# Designing a minibinder against a Csa5 family protein

The starting design is a helical minibinder of 93 residues, and the prediction finds no convincing way to seat it on its target, a CRISPR-associated protein of the Csa5 family from Methanocaldococcus.

Target: MKFIEEFNGLIKMLRFFVRTKNFSYIDRIGNALTYEPVEVAIKDALRDFQSLHNSAKTEDGKKVIYDKQTNKPIYLPSIPSSEEVEAFLKKAKEDISYARKLAIFALTIPQKGGEE

Starting binder: MSREELKERIKELARRLAELWKELIRLDKEGASKEEKREVDEEFDEVYDELKELSKKLGIMIVPKEEYKKVRKSGDEEMVEEIVEEFLEVVDQ

Predicted structure:
């Protein structure tokens, strides 16, 4: 299975933070020299993302928050499964380059700007 | 140019960019000189600029050139293929 397919949930979550101008998690993951900061950053990101899901409104069956400046909807991708997270962390613990790979995919995959 | 013609041109440019990107990775691994890489670097920049301009017409924002440098430094040609494949899917949406 390709990396982007195997870790799609994590990539989409991190892309969401990038899209909403929060680069802290992706910087921590991509610049990590050892495993522990990667684990902490991913767990912090998941906690924040769960909090966003809990507070988000549901419109047409989709979780949404609104951009303060544009008042346009930003749809939340699904929370990554615990199975996916555990699989990624195992790989990153064995080979720290997986953390950089995750961060690169979250930053380098083109996204349609602001438009559904 | 029709919307479908625009999509096809964008996909063509993306595939060309992928080939140039992989060639630069190979040249880096071979220890090629800056002069040996210059023509490939120049064509990469030209293709990137056209791809960026045309993608804007579909509302697609492409990654900054700085991020391409990170992928190039990684030496991971498979990552290039995965990035371009994902982009091609975005274009077809």
């Amino acid at each position: 299975m390709k990396f982007i397919e195997e870790f799609n949930g994590l990539i989409k979550m991190l892309r969401f933070f990038v899209r909403t101008k929060n680069f802290s998690y992706i910087d921590r993951i991509g610049n990590a020299l050892t495993y522990e900061p990667v684990e902490v950053a991913i767990k912090d990101a998941l906690r924040d993302f769960q909090s966003l899901h809990n507070s988000a409104k549901t419109e047409d069956g989709k979780k949404v928050i609104y951009d303060k400046q544009t008042n346009k909807p930003i749809y939340l991708p699904s929370i990554p499964s615990s199975e996916e997270v555990e699989a990624f962390l195992k790989k990153a613990k064995e080979d720290i380059s997986y953390a950089r790979k995750l961060a690169i995919f979250a930053l380098t995959i083109p996204q349609k700007g602001g438009e559904e | 140019m029709s919307r479908e013609e625009l999509k096809e041109r964008i996909k063509e440019l993306a595939r060309r960019l992928a080939e140039l990107w992989k060639e630069l990775i190979r040249l880096d691994k071979e220890g090629a000189s800056k002069e040996e890489k210059r023509e490939v670097d120049e064509e990469f920049d030209e293709v990137y600029d056209e791809l960026k301009e045309l993608s804007k017409k579909l509302g697609i924002m492409i990654v900054p050139k700085e991020e391409y440098k990170k992928v190039r430094k990684s030496g991971d040609e498979e990552m290039v293929e995965e990035i371009v494949e994902e982009f091609l899917e975005v274009v077809d949406q």

All structures and binding effects here are computed estimates that experiments would have to confirm. Mutations are always in the binder, and each mutant is made from and compared with the parent sequence, meaning the best design so far.

Mutant 1. M79Y and E86A put an aromatic ring on helix 4 and remove an acid from it, at positions with no known partners yet. The computed verdict on the pair is detrimental. The binder still has no reliable placement, so contacts cannot tell us why.

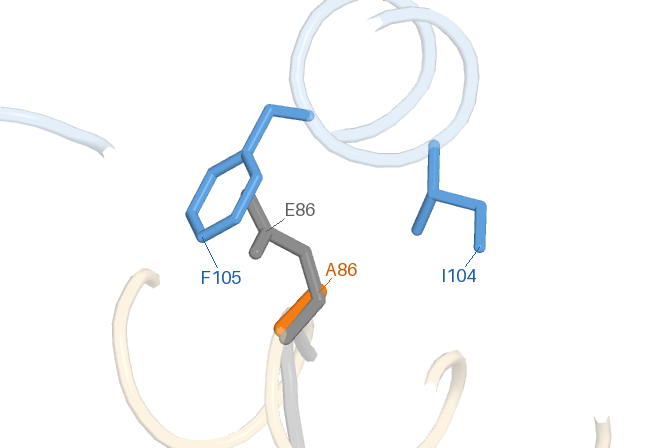
E86A near target I104 and F105, in superposed designs, with the old side chain gray, the new one orange and target residues blue. Only one of the repeated predictions is pictured each time, with dashes for its possible hydrogen bonds; the discussion ignores those that don't recur across predictions.

Mutant 2. E77D shortens an acidic side chain on helix 4, again with no contacts to go by. The mutant's predicted grip is about as tight as before. Its docking remains unresolved, and the parent sequence stays.

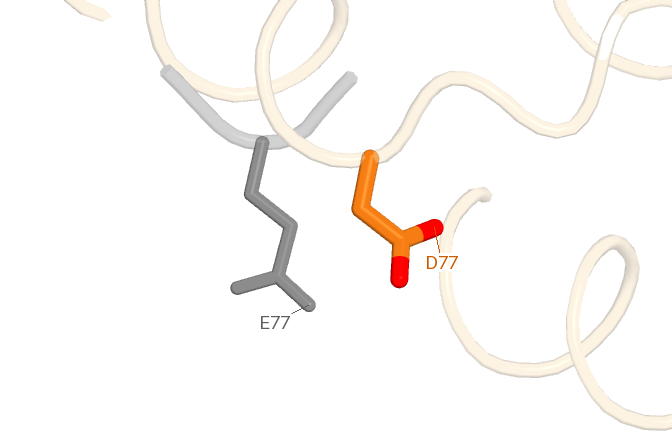
E77D, with no target residue near enough to draw.

Mutant 3. I83R replaces a helix 4 hydrophobe, whose partners are undefined, with a long cation. From what the model says, this likely diminishes binding. No trustworthy complex emerges to explain the loss.

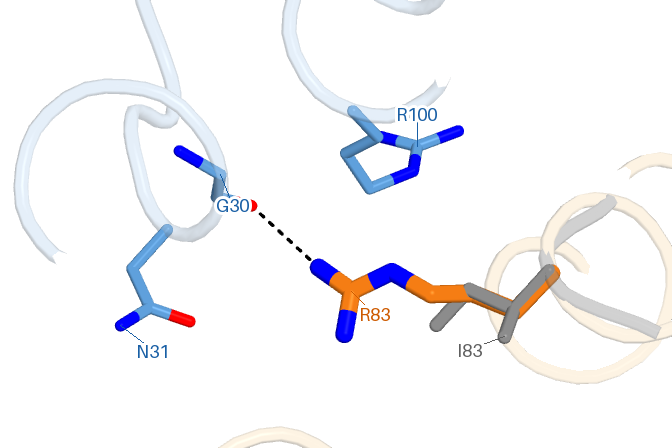
I83R near target G30, N31 and R100, in superposed designs.

Mutant 4. M61S shrinks a residue in the loop before helix 3, and V71W enlarges one on that helix; neither has an assignable contact beforehand. With both, the binder likely ranks above the parent sequence, and it becomes the new parent. A defined complex now appears, with W71 lying against target G30, N31, I104 and L107, and S61 making a main-chain hydrogen bond to the backbone of target Q111. The target glycine plausibly leaves room for a broad indole, although the two mutations cannot be credited separately.

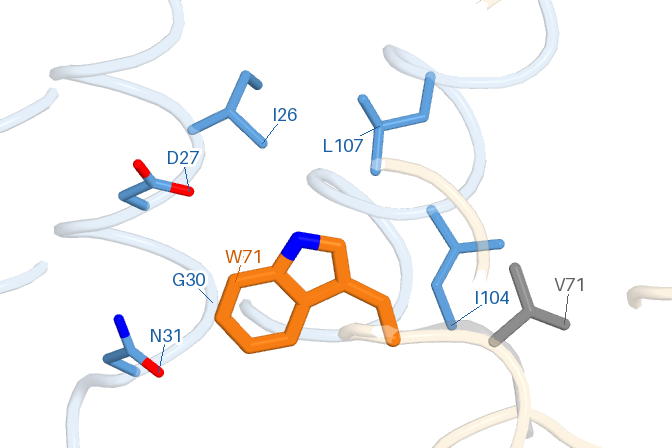
V71W among target I26, D27, G30, N31, I104 and L107, in superposed designs.

Mutant 5. V63Y enlarges a loop residue that rests on target F23 and L107. The mutant's predicted binding roughly parallels that of the parent sequence, so valine stays. Tyrosine keeps both partners and reaches target V18, but binder E67 comes off target F23, and the gain and loss may cancel.

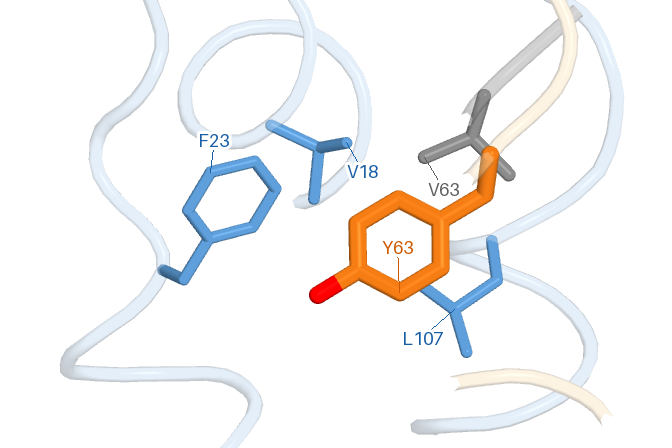
V63Y beside target V18, F23 and L107.

Mutant 6. S61E changes the loop residue bonded to target Q111, and E82R reverses a charge on helix 4. There, E82 touches target K2 and F105 and hydrogen-bonds to the backbone of target F3 and I4. Provided both mutations are present, the binder's hold is expected to loosen sharply. The complex is no longer well defined. I suspect position 82, since arginine cannot accept hydrogen bonds from backbone amides, but a double mutant cannot settle that.

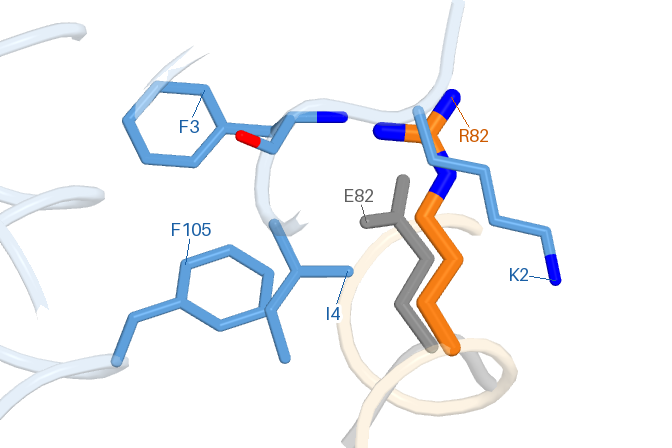
E82R near target K2, F3, I4 and F105, in superposed designs.

Mutant 7. E82F alone swaps that backbone-binding glutamate for an aromatic ring. The computed verdict is strongly detrimental. The binder loses its defined seat, which suggests that hydrophobic bulk near target F3 and F105 cannot replace the carboxylate's hydrogen bonds.

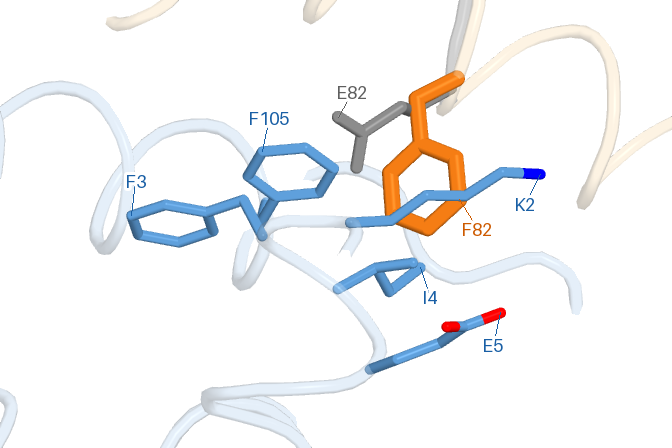
E82F near target K2, F3, I4, E5 and F105, in superposed designs.

Mutant 8. E82T puts a short polar residue where glutamate reaches the target's N-terminal backbone. The modelled grip is looser than before. The binder stays docked and threonine still touches target F105, but the hydrogen bonds and the contact with target K2 are gone, probably for lack of reach.

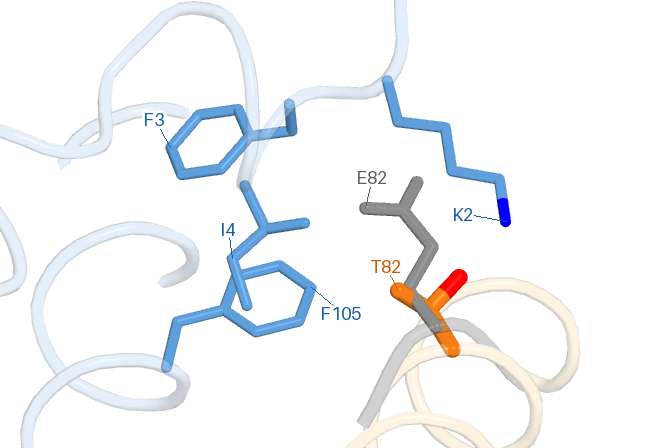
E82T with target K2, F3, I4 and F105.

Mutant 9. S61E, Y68A and F87Y come together. In the parent sequence, S61 bonds to target Q111, Y68 on helix 3 leans on target T108, and F87 on helix 4 meets target P110. The model says the trio likely enhances binding, and all three are carried forward. E61 keeps the main-chain bond and adds a salt bridge to target R19 and a backbone hydrogen bond to target R15. A68 has no persistent partner, Y87 stays on the proline, and binder E82 gains packing against target F3. An acid beside the target's arginines is an attractive explanation, though its effect is not isolated.

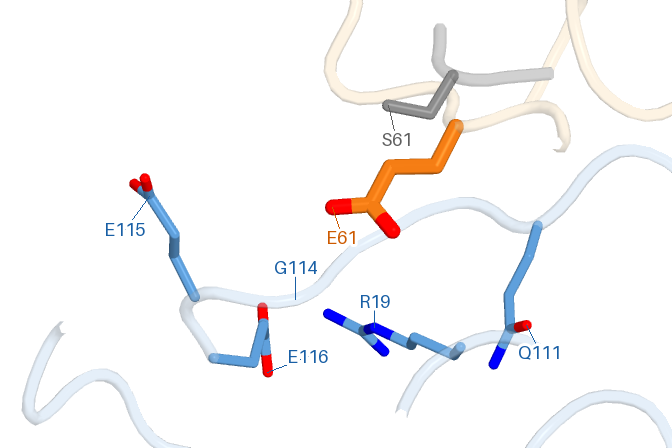
S61E with target R19, Q111, G114, E115 and E116.

Mutant 10. E82R is now made alone, removing a glutamate that contacts target K2, F3, I4 and F105 and retains its bonds to the target backbone. With it, the binder likely ranks far below the parent sequence. No dependable docking remains, so this mutation could by itself account for mutant 6. Arginine, phenylalanine and threonine all lack the carboxylate that the target's exposed amides appear to need.

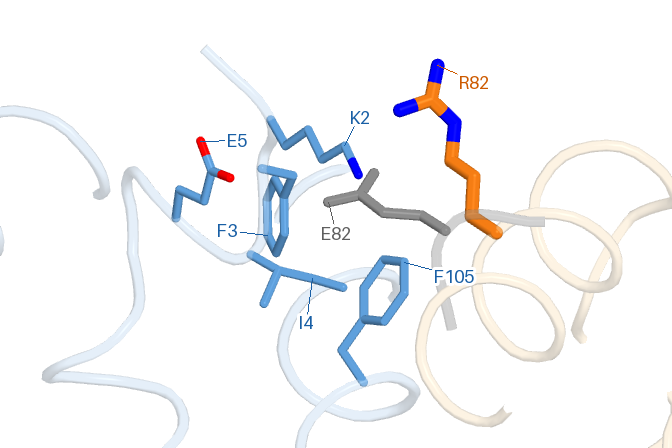
E82R with target K2, F3, I4, E5 and F105.

Mutant 11. E67L replaces a helix 3 acid lying against target F23. In predicted binding the mutant outperforms the parent sequence, and it takes over that role. Leucine meets the same ring, presumably a better match because no charge has to shed water. Its binder neighbours gain too: K70 forms a salt bridge with target D27, while W71 hydrogen-bonds to target N31 and reaches target A103. A main-chain bond between binder G59 and target G113 is lost.

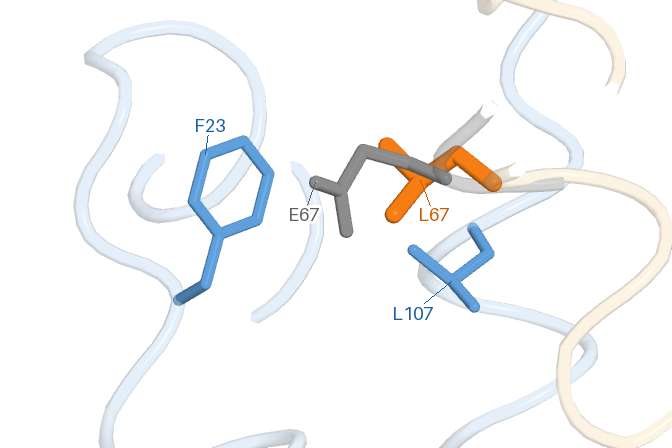
E67L beside target F23 and L107.

Mutant 12. W71F, S74K and E86G alter helices 3 and 4. W71 sits among target D27, G30, N31, R100, A103, I104 and L107, and S74 hydrogen-bonds to target R100. E86 touches target I4 and P110 and pairs with target R15. With these mutations in place, the hold is predicted to loosen greatly. F71 contacts target I26, G30, A103 and L107 but lacks the indole's hydrogen bond, K74 merely rests against the arginine, and G86 has no lasting contact. These losses seem to outweigh new salt bridges from binder E82 and E89 to target K101 and K2, respectively.

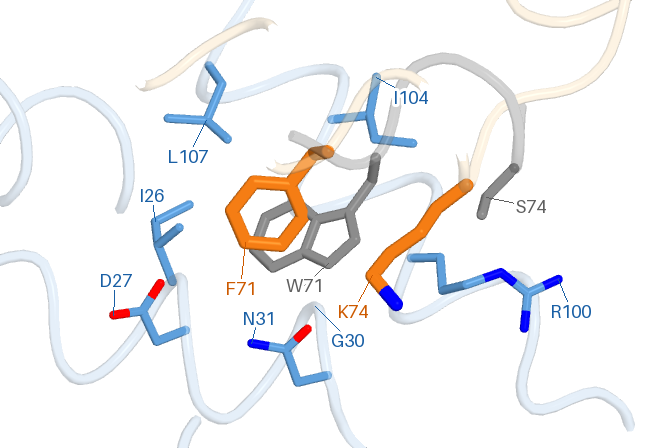
W71F and S74K with target I26, D27, G30, N31, R100, I104 and L107.

Mutant 13. L67I changes the leucine on target F23, E86F the acid paired with target R15, and V90Y a helix 4 valine against target P110 and K112. The computed verdict is heavily detrimental. Each new residue finds extra surface: I67 on target L107, F86 on target I109 and Y90 on target Q111. However, the salt bridge goes, and binder W21, I60 and W71 lose contact with target T108, K112 and D27, respectively. The added bulk may disturb the fit elsewhere.

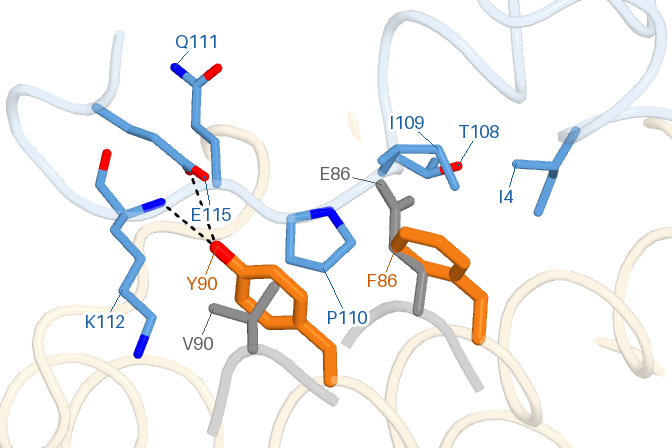
V90Y and E86F with target I4, T108, I109, P110, Q111, K112 and E115.

Mutant 14. L58Y on helix 2 and V91E on helix 4 replace hydrophobes that only graze target K112. The predicted grip is much looser than before. The binder cannot be placed with confidence, which such marginal contacts do not explain; perhaps one or both residues support its own fold.

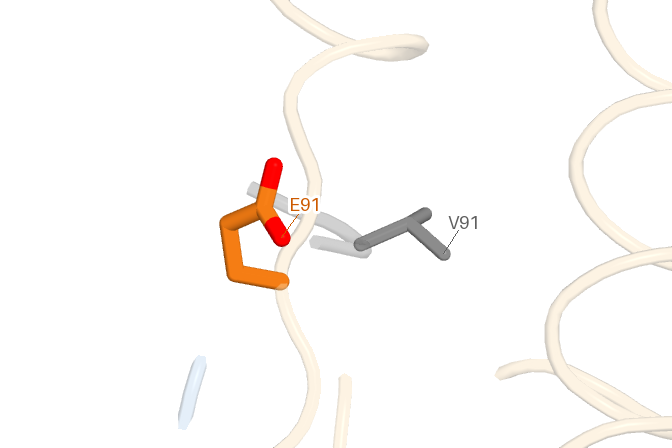
V91E in superposed designs, with no target residue near enough to draw.

Mutant 15. L67R puts a charge against target F23, and W71A removes the indole lodged between target N31 and I104. By the model's account, the pair likely diminishes binding severely. R67 keeps the ring contact and pairs with target D27, but binder K70 loses that partner. A71 only brushes target I104 and L107, while binder W21 and E61 let go of target T108 and Q111. The vacated tryptophan site is the likeliest cause, although the arginine may contribute.

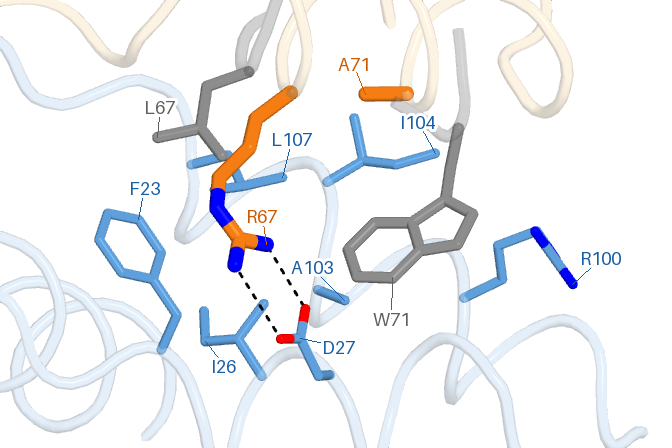
W71A and L67R with target F23, I26, D27, R100, A103, I104 and L107.

Mutant 16. I60E places an acid in the loop, where isoleucine lies along target K112. With it, the binder likely ranks far below the parent sequence. No salt bridge forms with the lysine, and E60 only skims target Q111. Binder V90 also loses target K112, and binder E82 loses its packing on target F3. The isoleucine probably supplies a nonpolar surface that holds the target's tail in position.

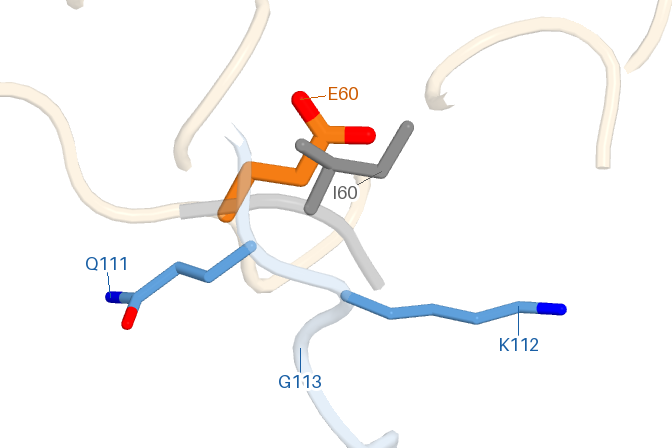
I60E near target Q111, K112 and G113.

Mutant 17. W71I and E86L put aliphatic residues in place of the indole bonded to target N31 and the acid paired with target R15. Predicted binding underperforms the parent sequence by a wide margin. I71 reaches only target I104, and L86 touches target I4 and I109 with no salt bridge. Binder L67 moves from target F23 to T108, and binder W21 loses target I104 and T108, suggesting that the interface slips.

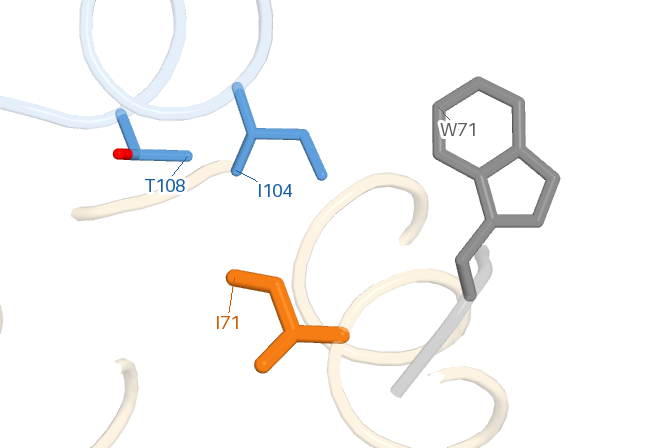
W71I near target I104 and T108, in superposed designs.

Mutant 18. I62V trims a loop residue that hardly reaches target I109, and V90A trims the valine on target P110 and K112. Provided both are present, the hold is expected to tighten, and both are kept. V62 just brushes target R15. A90 stays on the proline and keeps its backbone hydrogen bond to the lysine, but no longer packs against it. Binder G59 regains its bond to target G113 and E61 re-engages target R15 and R19, while binder E86 loses its salt bridge. Smaller side chains may let the loop settle, though either mutation could be responsible.

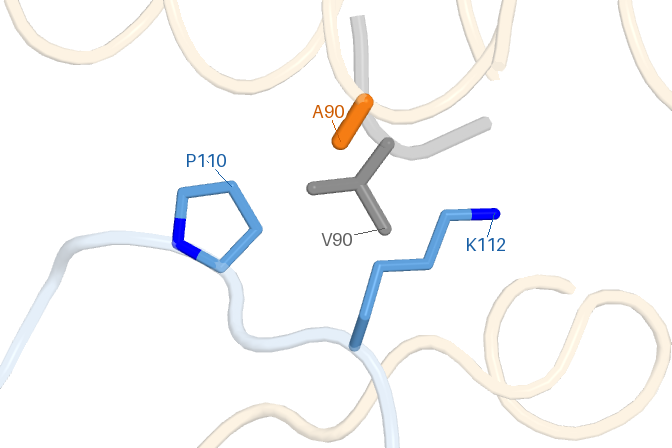
V90A beside target P110 and K112.

The best design overall is mutant 18, which differs from the start by M61E, I62V, E67L, Y68A, V71W, F87Y and V90A. It has a confidently modelled interface and is predicted to bind far better than the starting design.

Final binder: MSREELKERIKELARRLAELWKELIRLDKEGASKEEKREVDEEFDEVYDELKELSKKLGIEVVPKELAKKWRKSGDEEMVEEIVEEYLEAVDQ

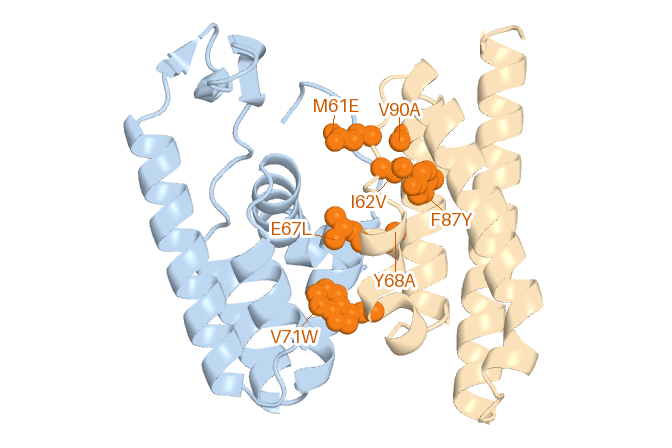
The final complex, with the target pale blue, the binder pale orange and side chains that differ from the start as orange spheres.

Against this target, the predictions favor a binder anchored at positions 82 and 71. Glutamate at 82, bonded to the backbone of target F3 and I4, has the cleanest support, since each single replacement lowers predicted binding. Tryptophan at 71 spans the target's helical surface around G30 and I104 and bonds to target N31, though it is only ever changed alongside other positions. Leucine is preferred to glutamate at 67, against target F23, and isoleucine to glutamate at 60, against target K112. On evidence from combined mutations, the predictions also favor an acid at 61 near target R15 and R19, a small residue at 90, and keeping glutamate at 86.

In the final model, binder W21, M79 and I83 cover the target patch formed by I104, F105 and T108, while binder K70 and D76 pair with target D27 and K101. The predictions argue against removing the carboxylate at 82 or charging position 60 just because a target lysine is near. More tentatively, they discourage shrinking 71, crowding 86 and 90 with aromatics, and treating the hydrophobes at 58 and 91 as free to change because they scarcely meet the target.